An exposed phenylalanine, on a strand near a histidine and several acidic side chains, marked the site on the target, UniProt A3DCH1 (possibly a single domain of that protein). The binder was a nanobody. All structures and outcomes here came from computation, so the rankings reflect predictions and no measured affinity.

Target sequence: NDLLYERTFDEGLCFPWHTCEDSGGKCDFAVVDVPGEPGNKAFRLTVIDKGQNKWSVQMRHRGITLEQGHTYTVRFTIWSDKSCRVYAKIGQMGEPYTEYWNNNWNPFNLTPGQKLTVEQNFTMNYPTDDTCEFTFHLGGELAAGTPYYVYLDDVSLYDP

Starting nanobody: QLQLVESGGGLVQPGGSLRLSCEASGFTFSDTSMFWYRQAPGKQRELVAYIAASGSTTYADSVKGRFTISRDNAKNTVYLQMNSLRPEDTAIYYCAKDRSVPSGIEEYWGKGTPVTVSS

The two are predicted to dock like this:
């Protein structure tokens, strides 16, 4: 069972994926065709201004419940037209902002012309939490020279 | 002082229309993305529609094609035009925005405007 409502974007829909702008961050979004892949669409974030902080530009999916003791598979394909970094995490959308998965606190490096596919497992060792979000931070020191695009596709949070 | 004030709710028959307004103050509205949420009795709040500062929008499947979010930056107002209303649209509707606080980013909510769709 997958916890994400929208995963492939192939019907041109992205809800509930949306953006966050903070501390001077500016971005926009669209669902776009992936060149050379008929029928495949992706969520495209336009980073317009990186802002002050890593969290100043985000794309995120809320409405996630993580159940204690469950092991989840997180999977996504992400790429950009510029060399940039992305900090991906699954955690609380409010205080204390506990992060339950975050690639061991390491951002991913994106190289122009190369799609990165990530697949990892994590076990929810904390009490069940219905306040979670899956978010990608793209602001501040993570960003490349603006403006540029970051694309997300085939995103999944699977509970076997 | 930061304020979001919703209006335009009321009682309407199925198939009818309402236009909700949310008048904002205390921040630079033209730079701020805005949300409409709703909460039906006994249910969790759910996101209904989102409009970016740029004007790009997304909608929940349950309302797509029937509801339209829009903004008027000159009036500091976000709107939700609700057409073809159904009994399941009955809820309190809230506008919202993200807000920076020392500990992170939280959502700031208006007080809401009730909508009842009943035959």
């Amino acid at each position: 069972n997958d916890l994400l409502y929208e995963r492939t974007f192939d019907e041109g829909l992205c809800f509930p994926w949306h953006t966050c702008e903070d501390s001077g961050g500016k971005c926009d979004f669209a669902v776009v065709d992936v060149p050379g892949e008929p029928g495949n669409k992706a969520f495209r974030l336009t980073v317009i201004d990186k802002g002050q902080n890593k969290w100043s530009v985000q794309m995120r999916h809320r409405g996630i419940t993580l159940e204690q003791g469950h092991t989840y598979t997180v999977r996504f394909t992400i790429w950009s037209d510029k060399s940039c970094r992305v900090y991906a995490k699954i955690g609380q959308m409010g205080e204390p902002y506990t992060e339950y998965w975050n690639n061991n606190w390491n951002p991913f490096n994106l190289t122009p012309g190369q799609k990165l596919t990530v697949e990892q497992n994590f076990t929810m060792n904390y009490p069940t939490d219905d306040t979670c979000e899956f978010t990608f931070h793209l602001g501040g020191e993570l960003a490349a020279g603006t403006p540029y695009y970051v694309y997300l596709d085939d995103v999944s949070l699977y509970d076997p | 002082q930061l304020q979001l004030v919703e209006s335009g709710g009321g009682l309407v028959q199925p198939g009818g229309s309402l236009r909700l307004s949310c008048e904002a103050s205390g921040f630079t509205f033209s730079d701020t993305s805005m949300f409409w949420y709703r909460q039906a009795p006994g249910k969790q709040r759910e996101l209904v529609a989102y409009i970016a500062a740029s004007g790009s929008t997304t909608y929940a499947d349950s309302v797509k094609g029937r509801f339209t979010i829009s903004r008027d930056n000159a009036k500091n107002t976000v709107y939700l035009q609700m057409n073809s209303l159904r009994p399941e649209d009955t809820a309190i509707y809230y506008c919202a925005k993200d807000r920076s606080v020392p500990s992170g980013i939280e959502e700031y909510w208006g007080k809401g405007t009730p909508v009842t769709v009943s035959s």

Residues were numbered sequentially along each chain, without an antibody scheme. In the starting model, the nanobody's CDR2 covered that phenylalanine, target Phe29, along with His18, Thr19 and Asp28. CDR1 met target His18, Glu21 and Lys26, while CDR3 reached from Cys20 and Asp22 to Trp55, Arg60, Arg62, Glu95 and Tyr97. Each variant was built on the current lead, initially the starting nanobody, and compared with it.

The p.Ala53Tyr variant, in CDR2, ranked worse. Alanine had only grazed target Glu21, and with tyrosine the complex could not be modelled reliably. The ring may have been too bulky for this spot, though there were no dependable contacts to confirm that.

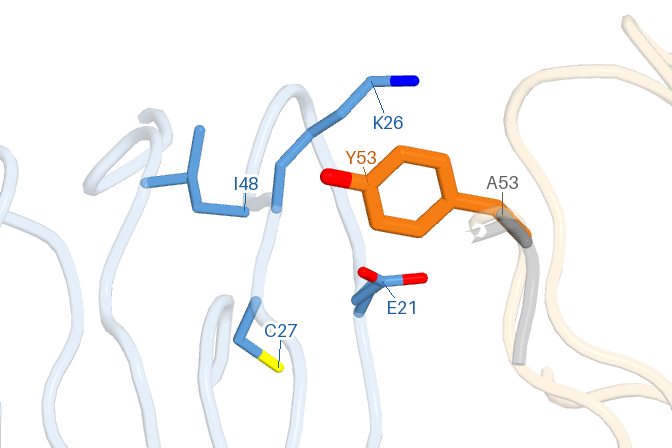
Binder p.Ala53Tyr beside target Glu21, Lys26, Cys27 and Ile48, with the old side chain gray, the new one orange and target residues blue. Only one of the repeated predictions is pictured each time, with dashes for its possible hydrogen bonds; a bond that most other predictions lack is treated as absent in the text.

With p.Ser103Phe, in CDR3, predicted affinity stayed about the same, and serine was retained. It had hydrogen-bonded to target Glu95 and rested against Tyr97, whereas phenylalanine merely brushed Trp55. New contacts elsewhere may have compensated: binder Asp98 formed a salt bridge with target Arg62, and binder Val101 settled against Tyr97.

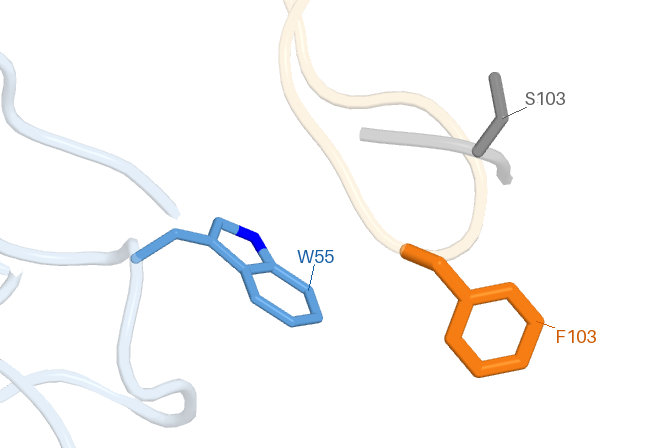
Binder p.Ser103Phe near target Trp55, with the old binder superimposed on the new pose.

The CDR2 mutation p.Ala53Ser increased predicted affinity greatly, and this variant became the current lead. Where alanine had scarcely reached target Glu21, serine made both backbone and side-chain hydrogen bonds to it. A hydroxyl probably suited this position because it offered the acidic residue a partner while adding very little bulk.

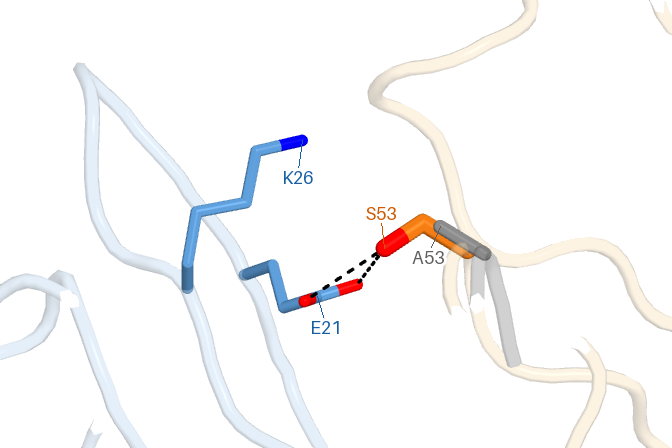
Binder p.Ala53Ser with target Glu21 and Lys26.

In CDR3, p.Ser103Val was predicted to be very harmful. Valine lacked the hydroxyl with which serine, lying against target Tyr97, could bond to Glu95, and no trustworthy pose emerged. Losing that bond was unlikely to be the whole cause, since phenylalanine had been tolerated in the starting design. Valine's branching close to the backbone may have disturbed the loop.

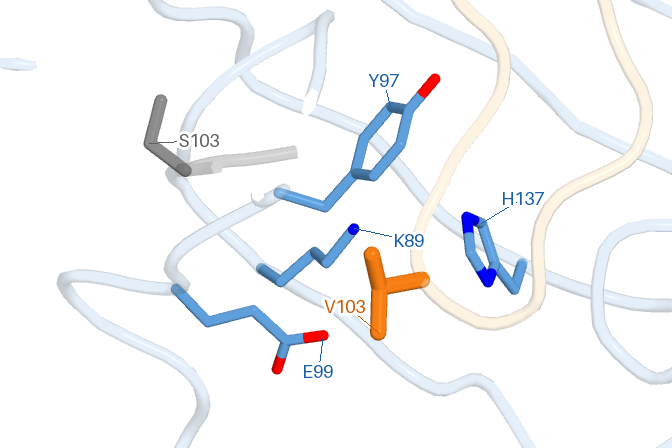
Binder p.Ser103Val with target Lys89, Tyr97, Glu99 and His137, the old binder overlaid on the new pose.

The p.Tyr50Val variant, in CDR2, ranked about level with the current lead and was not carried forward. Tyrosine had lain against target His18, Thr19 and Phe29 and hydrogen-bonded to the backbone and side chain of Thr19. Valine kept only the His18 contact. Gains elsewhere perhaps offset the loss: binder Ser33 and Ser100 added backbone hydrogen bonds to target Glu21 and Asp22, respectively. Binder Thr58 also exchanged its hydrogen bond to target Phe15 for packing.

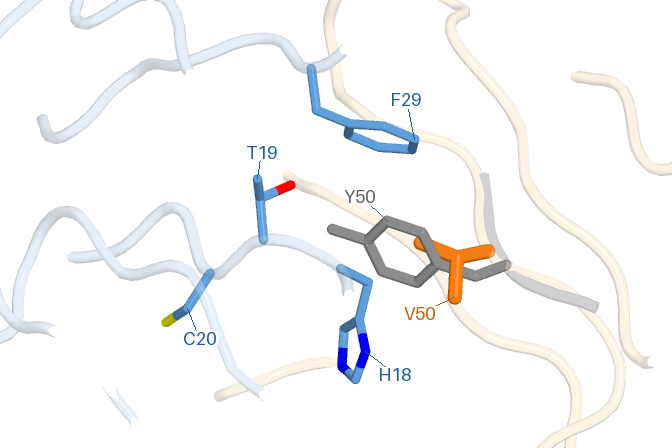
Binder p.Tyr50Val with target His18, Thr19, Cys20 and Phe29.

Predicted affinity was far lower with p.Tyr50Asn. The ring that had covered target His18, Thr19 and Phe29 was gone, and the nanobody's placement became uncertain. Because the similarly small valine had been tolerated, the likelier problem was a polar amide facing a largely aromatic patch.

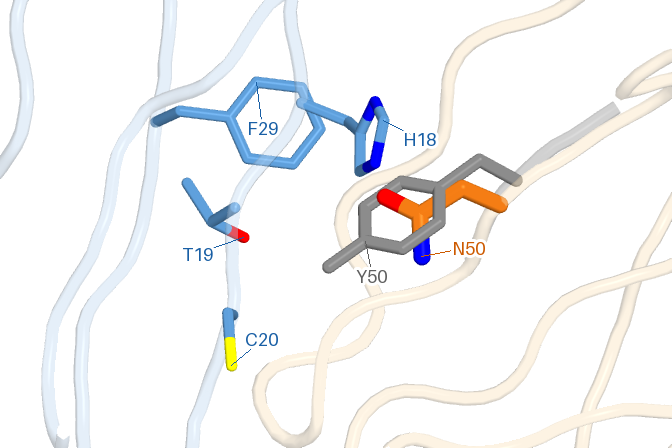
Binder p.Tyr50Asn with target His18, Thr19, Cys20 and Phe29.

At the same position, p.Tyr50Phe ranked far better and joined Ser53 in the current lead. Phenylalanine preserved the packing against target His18, Thr19 and Phe29 while giving up the hydrogen bonds to Thr19. This suggested that the ring was the useful part of tyrosine. Burying a hydroxyl means stripping away its water, and the bonds it formed here may not have repaid that cost.

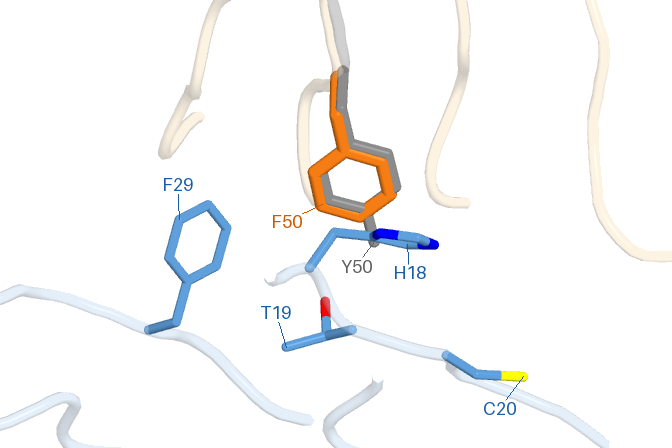
Binder p.Tyr50Phe with target His18, Thr19, Cys20 and Phe29.

The CDR3 mutation p.Asp98Ile was expected to hurt badly. Aspartate had touched target Cys20 and formed a salt bridge with Arg60, but isoleucine made only glancing contact with Arg60 and Arg62. The pose shifted, and although binder Arg99 gained a salt bridge with target Asp22, binder Ser33 and Ser53 lost hydrogen bonding to Glu21, and Phe50 left target Thr19. The charge pair had probably helped hold the wider interface in register.

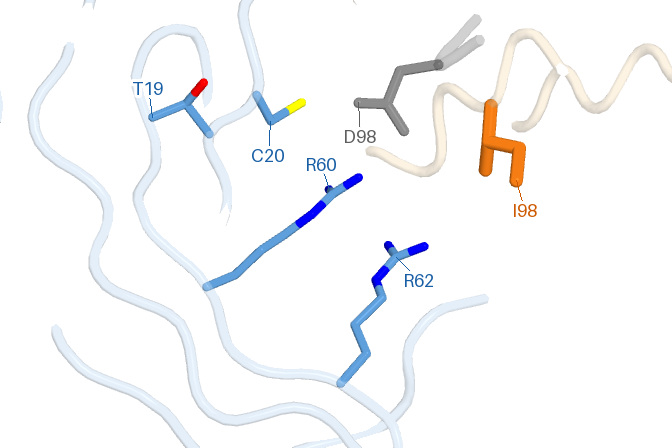
Binder p.Asp98Ile with target Thr19, Cys20, Arg60 and Arg62.

For p.Thr58Val + p.Gly104Trp, in CDR2 and CDR3, predicted affinity decreased sharply. Valine gave up threonine's hydrogen bond to the backbone of target Phe15 and packed against Cys14, Phe15 and Phe29. Tryptophan lay against target Glu95 and Tyr97 and hydrogen-bonded to the latter, which glycine had hardly reached. Despite these and other gains, binder Ser33 and Ser53 again lost hydrogen bonding to target Glu21, and binder Ala52 parted from Phe29. Those losses may have dominated, but neither mutation could be blamed individually.

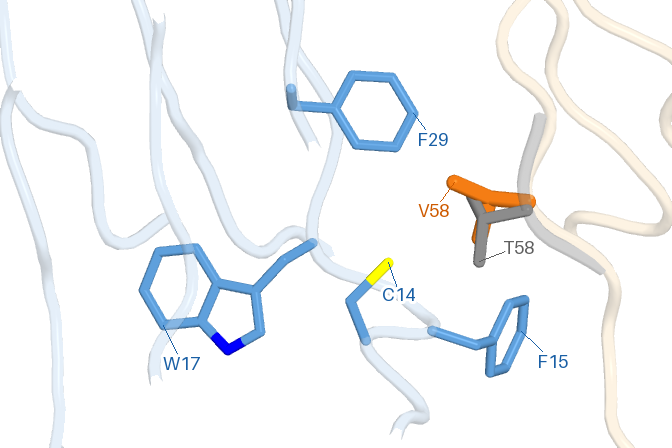
Binder p.Thr58Val with target Cys14, Phe15, Trp17 and Phe29.

The variant p.Phe35Asp + p.Ala52Thr, in CDR1 and CDR2, ranked worse. Phenylalanine had packed against target His18, which aspartate only skimmed. Threonine kept alanine's contact with target Phe29 and added a hydrogen bond to Asp28, while binder Ser54 and Thr58 lost their bonds to Asp28 and Phe15, respectively. Removing the aromatic partner of His18 was a plausible cause, although the mutations were not tested separately.

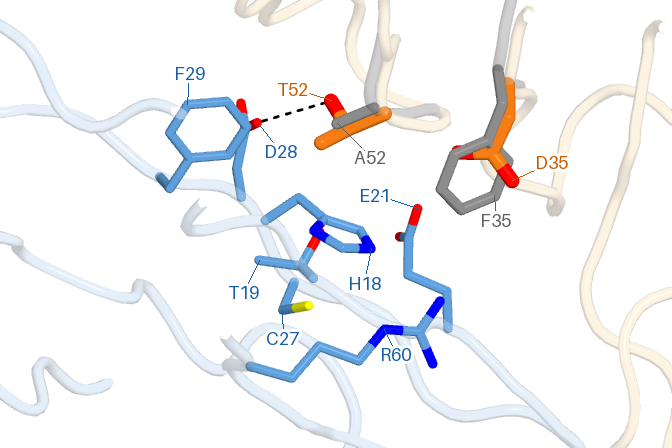
Binder p.Phe35Asp + p.Ala52Thr with target residues including His18, Asp28 and Phe29.

Predicted affinity was higher with p.Ala52Ser + p.Ile105Thr, in CDR2 and CDR3, and both mutations entered the current lead. Serine stayed against target Phe29 and hydrogen-bonded to Asp28, as binder Ser54 lost its own bond to that residue. Threonine retained isoleucine's packing against target Asp22 and its backbone hydrogen bond to Tyr97, but no longer reached Trp55. Small hydroxyl-bearing side chains may have suited the acidic neighbours of both positions, though the share of each mutation remained unknown.

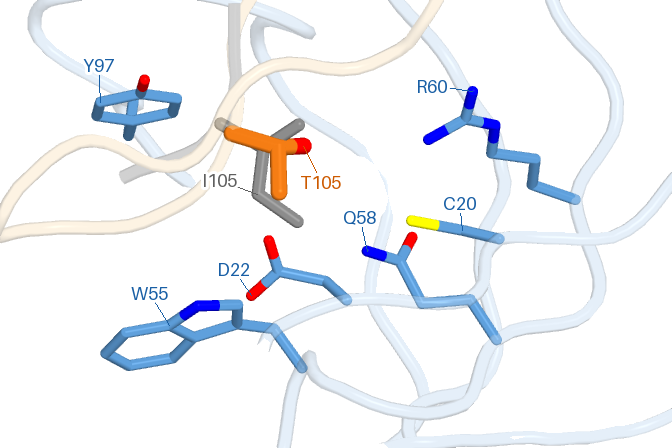
Binder p.Ile105Thr with target Cys20, Asp22, Trp55, Gln58, Arg60 and Tyr97.

In CDR2, p.Thr58Met was predicted to be harmless but brought no clear gain, so threonine stayed. Methionine replaced the hydrogen bond to the backbone of target Phe15 with broad packing across Cys14, Phe15, Pro16 and His18, while still touching Phe29. Binder Ser56 and Ser103 lost their hydrogen bonds to target Phe29 and Glu95, respectively. The extra nonpolar contact and the polar losses apparently cancelled out.

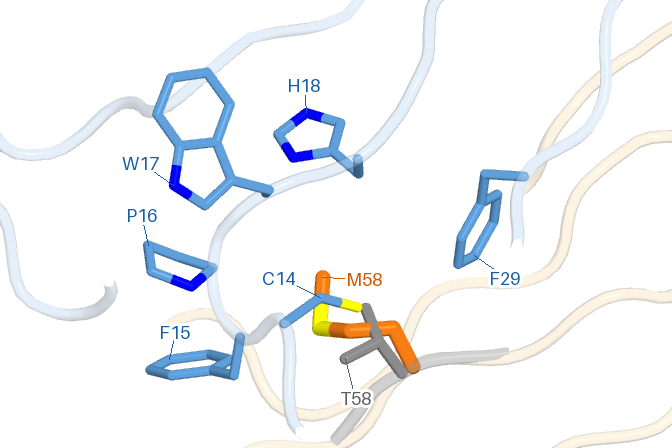
Binder p.Thr58Met with target Cys14, Phe15, Pro16, Trp17, His18 and Phe29.

The p.Ser53Lys variant ranked far worse. In the current lead, this CDR2 serine hydrogen-bonded to both Glu21 and Lys26 of the target, whereas lysine left the binding mode unresolved. Lysine could in principle have paired with Glu21, but its length, and perhaps repulsion from Lys26, may have prevented that. Together with the tyrosine result, this pointed to a position with little spare room.

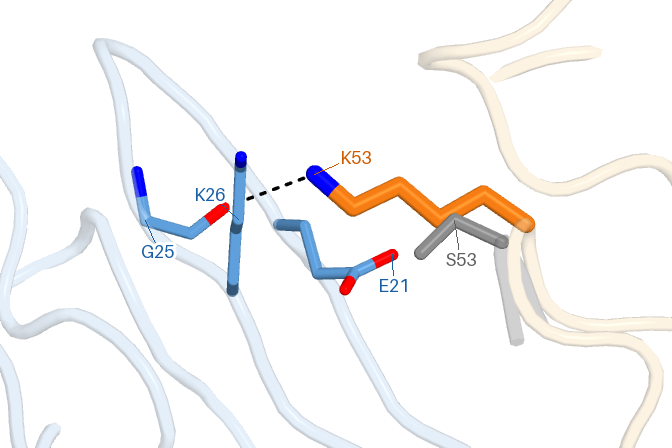
Binder p.Ser53Lys with target Glu21, Gly25 and Lys26.

With p.Phe50Leu + p.Thr57Val, both in CDR2, predicted affinity decreased steeply. Phenylalanine had spanned target His18, Thr19 and Phe29, while threonine had only a marginal contact with Phe29. The variant gave no reliable structure to explain the drop. Loss of the ring was a reasonable suspect, but an effect of Val57 could not be excluded.

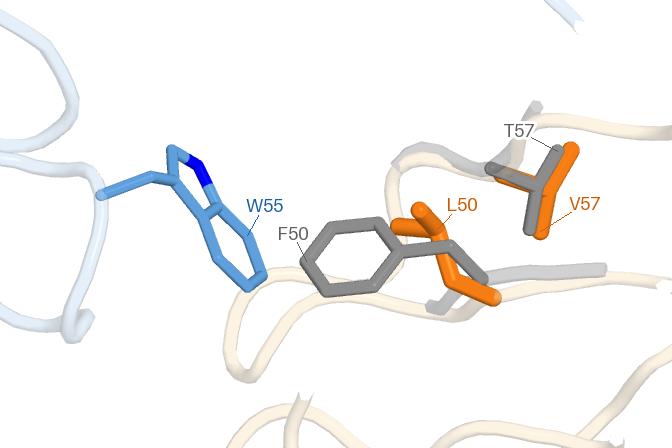
Binder p.Phe50Leu + p.Thr57Val with target Trp55, the old binder superimposed on the new pose.

The best design overall carried p.Tyr50Phe + p.Ala52Ser + p.Ala53Ser + p.Ile105Thr. It ranked far better than the starting nanobody, and its interface was modelled with confidence.

Final nanobody: QLQLVESGGGLVQPGGSLRLSCEASGFTFSDTSMFWYRQAPGKQRELVAFISSSGSTTYADSVKGRFTISRDNAKNTVYLQMNSLRPEDTAIYYCAKDRSVPSGTEEYWGKGTPVTVSS

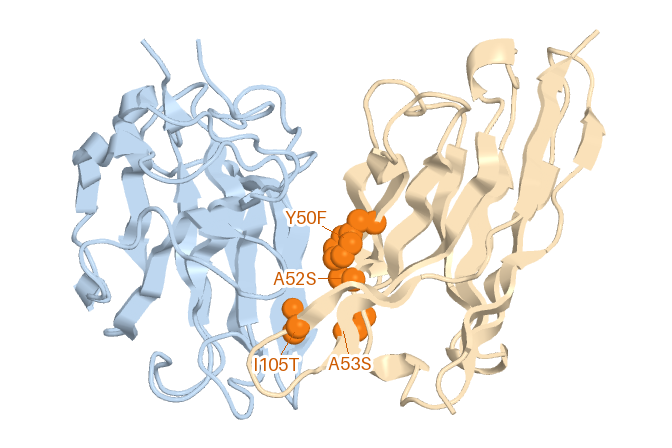
The whole final complex, with the target pale blue, the binder pale orange and side chains that differ from the start as orange spheres.

Overall, the predictions favored an aromatic centre bordered by small polar side chains. Binder Phe50 covered target His18, Thr19 and Phe29, with binder Phe35 also against His18 and framework Leu47 and Ala60 against target Phe15. At the border, binder Ser33 and Ser53 hydrogen-bonded to target Glu21, and binder Ser52 and Ser56 to target Asp28. In CDR3, Asp98 and Glu107 supplied acidic partners for target Arg60 and Arg62.

The clearest predicted preferences in the binder were phenylalanine at position 50, serine at 53 and aspartate at 98, while Ser52 and Thr105 were supported only as a pair. The models disfavored a small amide at 50, long or bulky residues at 53, a hydrophobic replacement at 98 and valine at 103. They also gave no reward for extra packing at 58 or 104 in variants that lost hydrogen bonds elsewhere in the interface.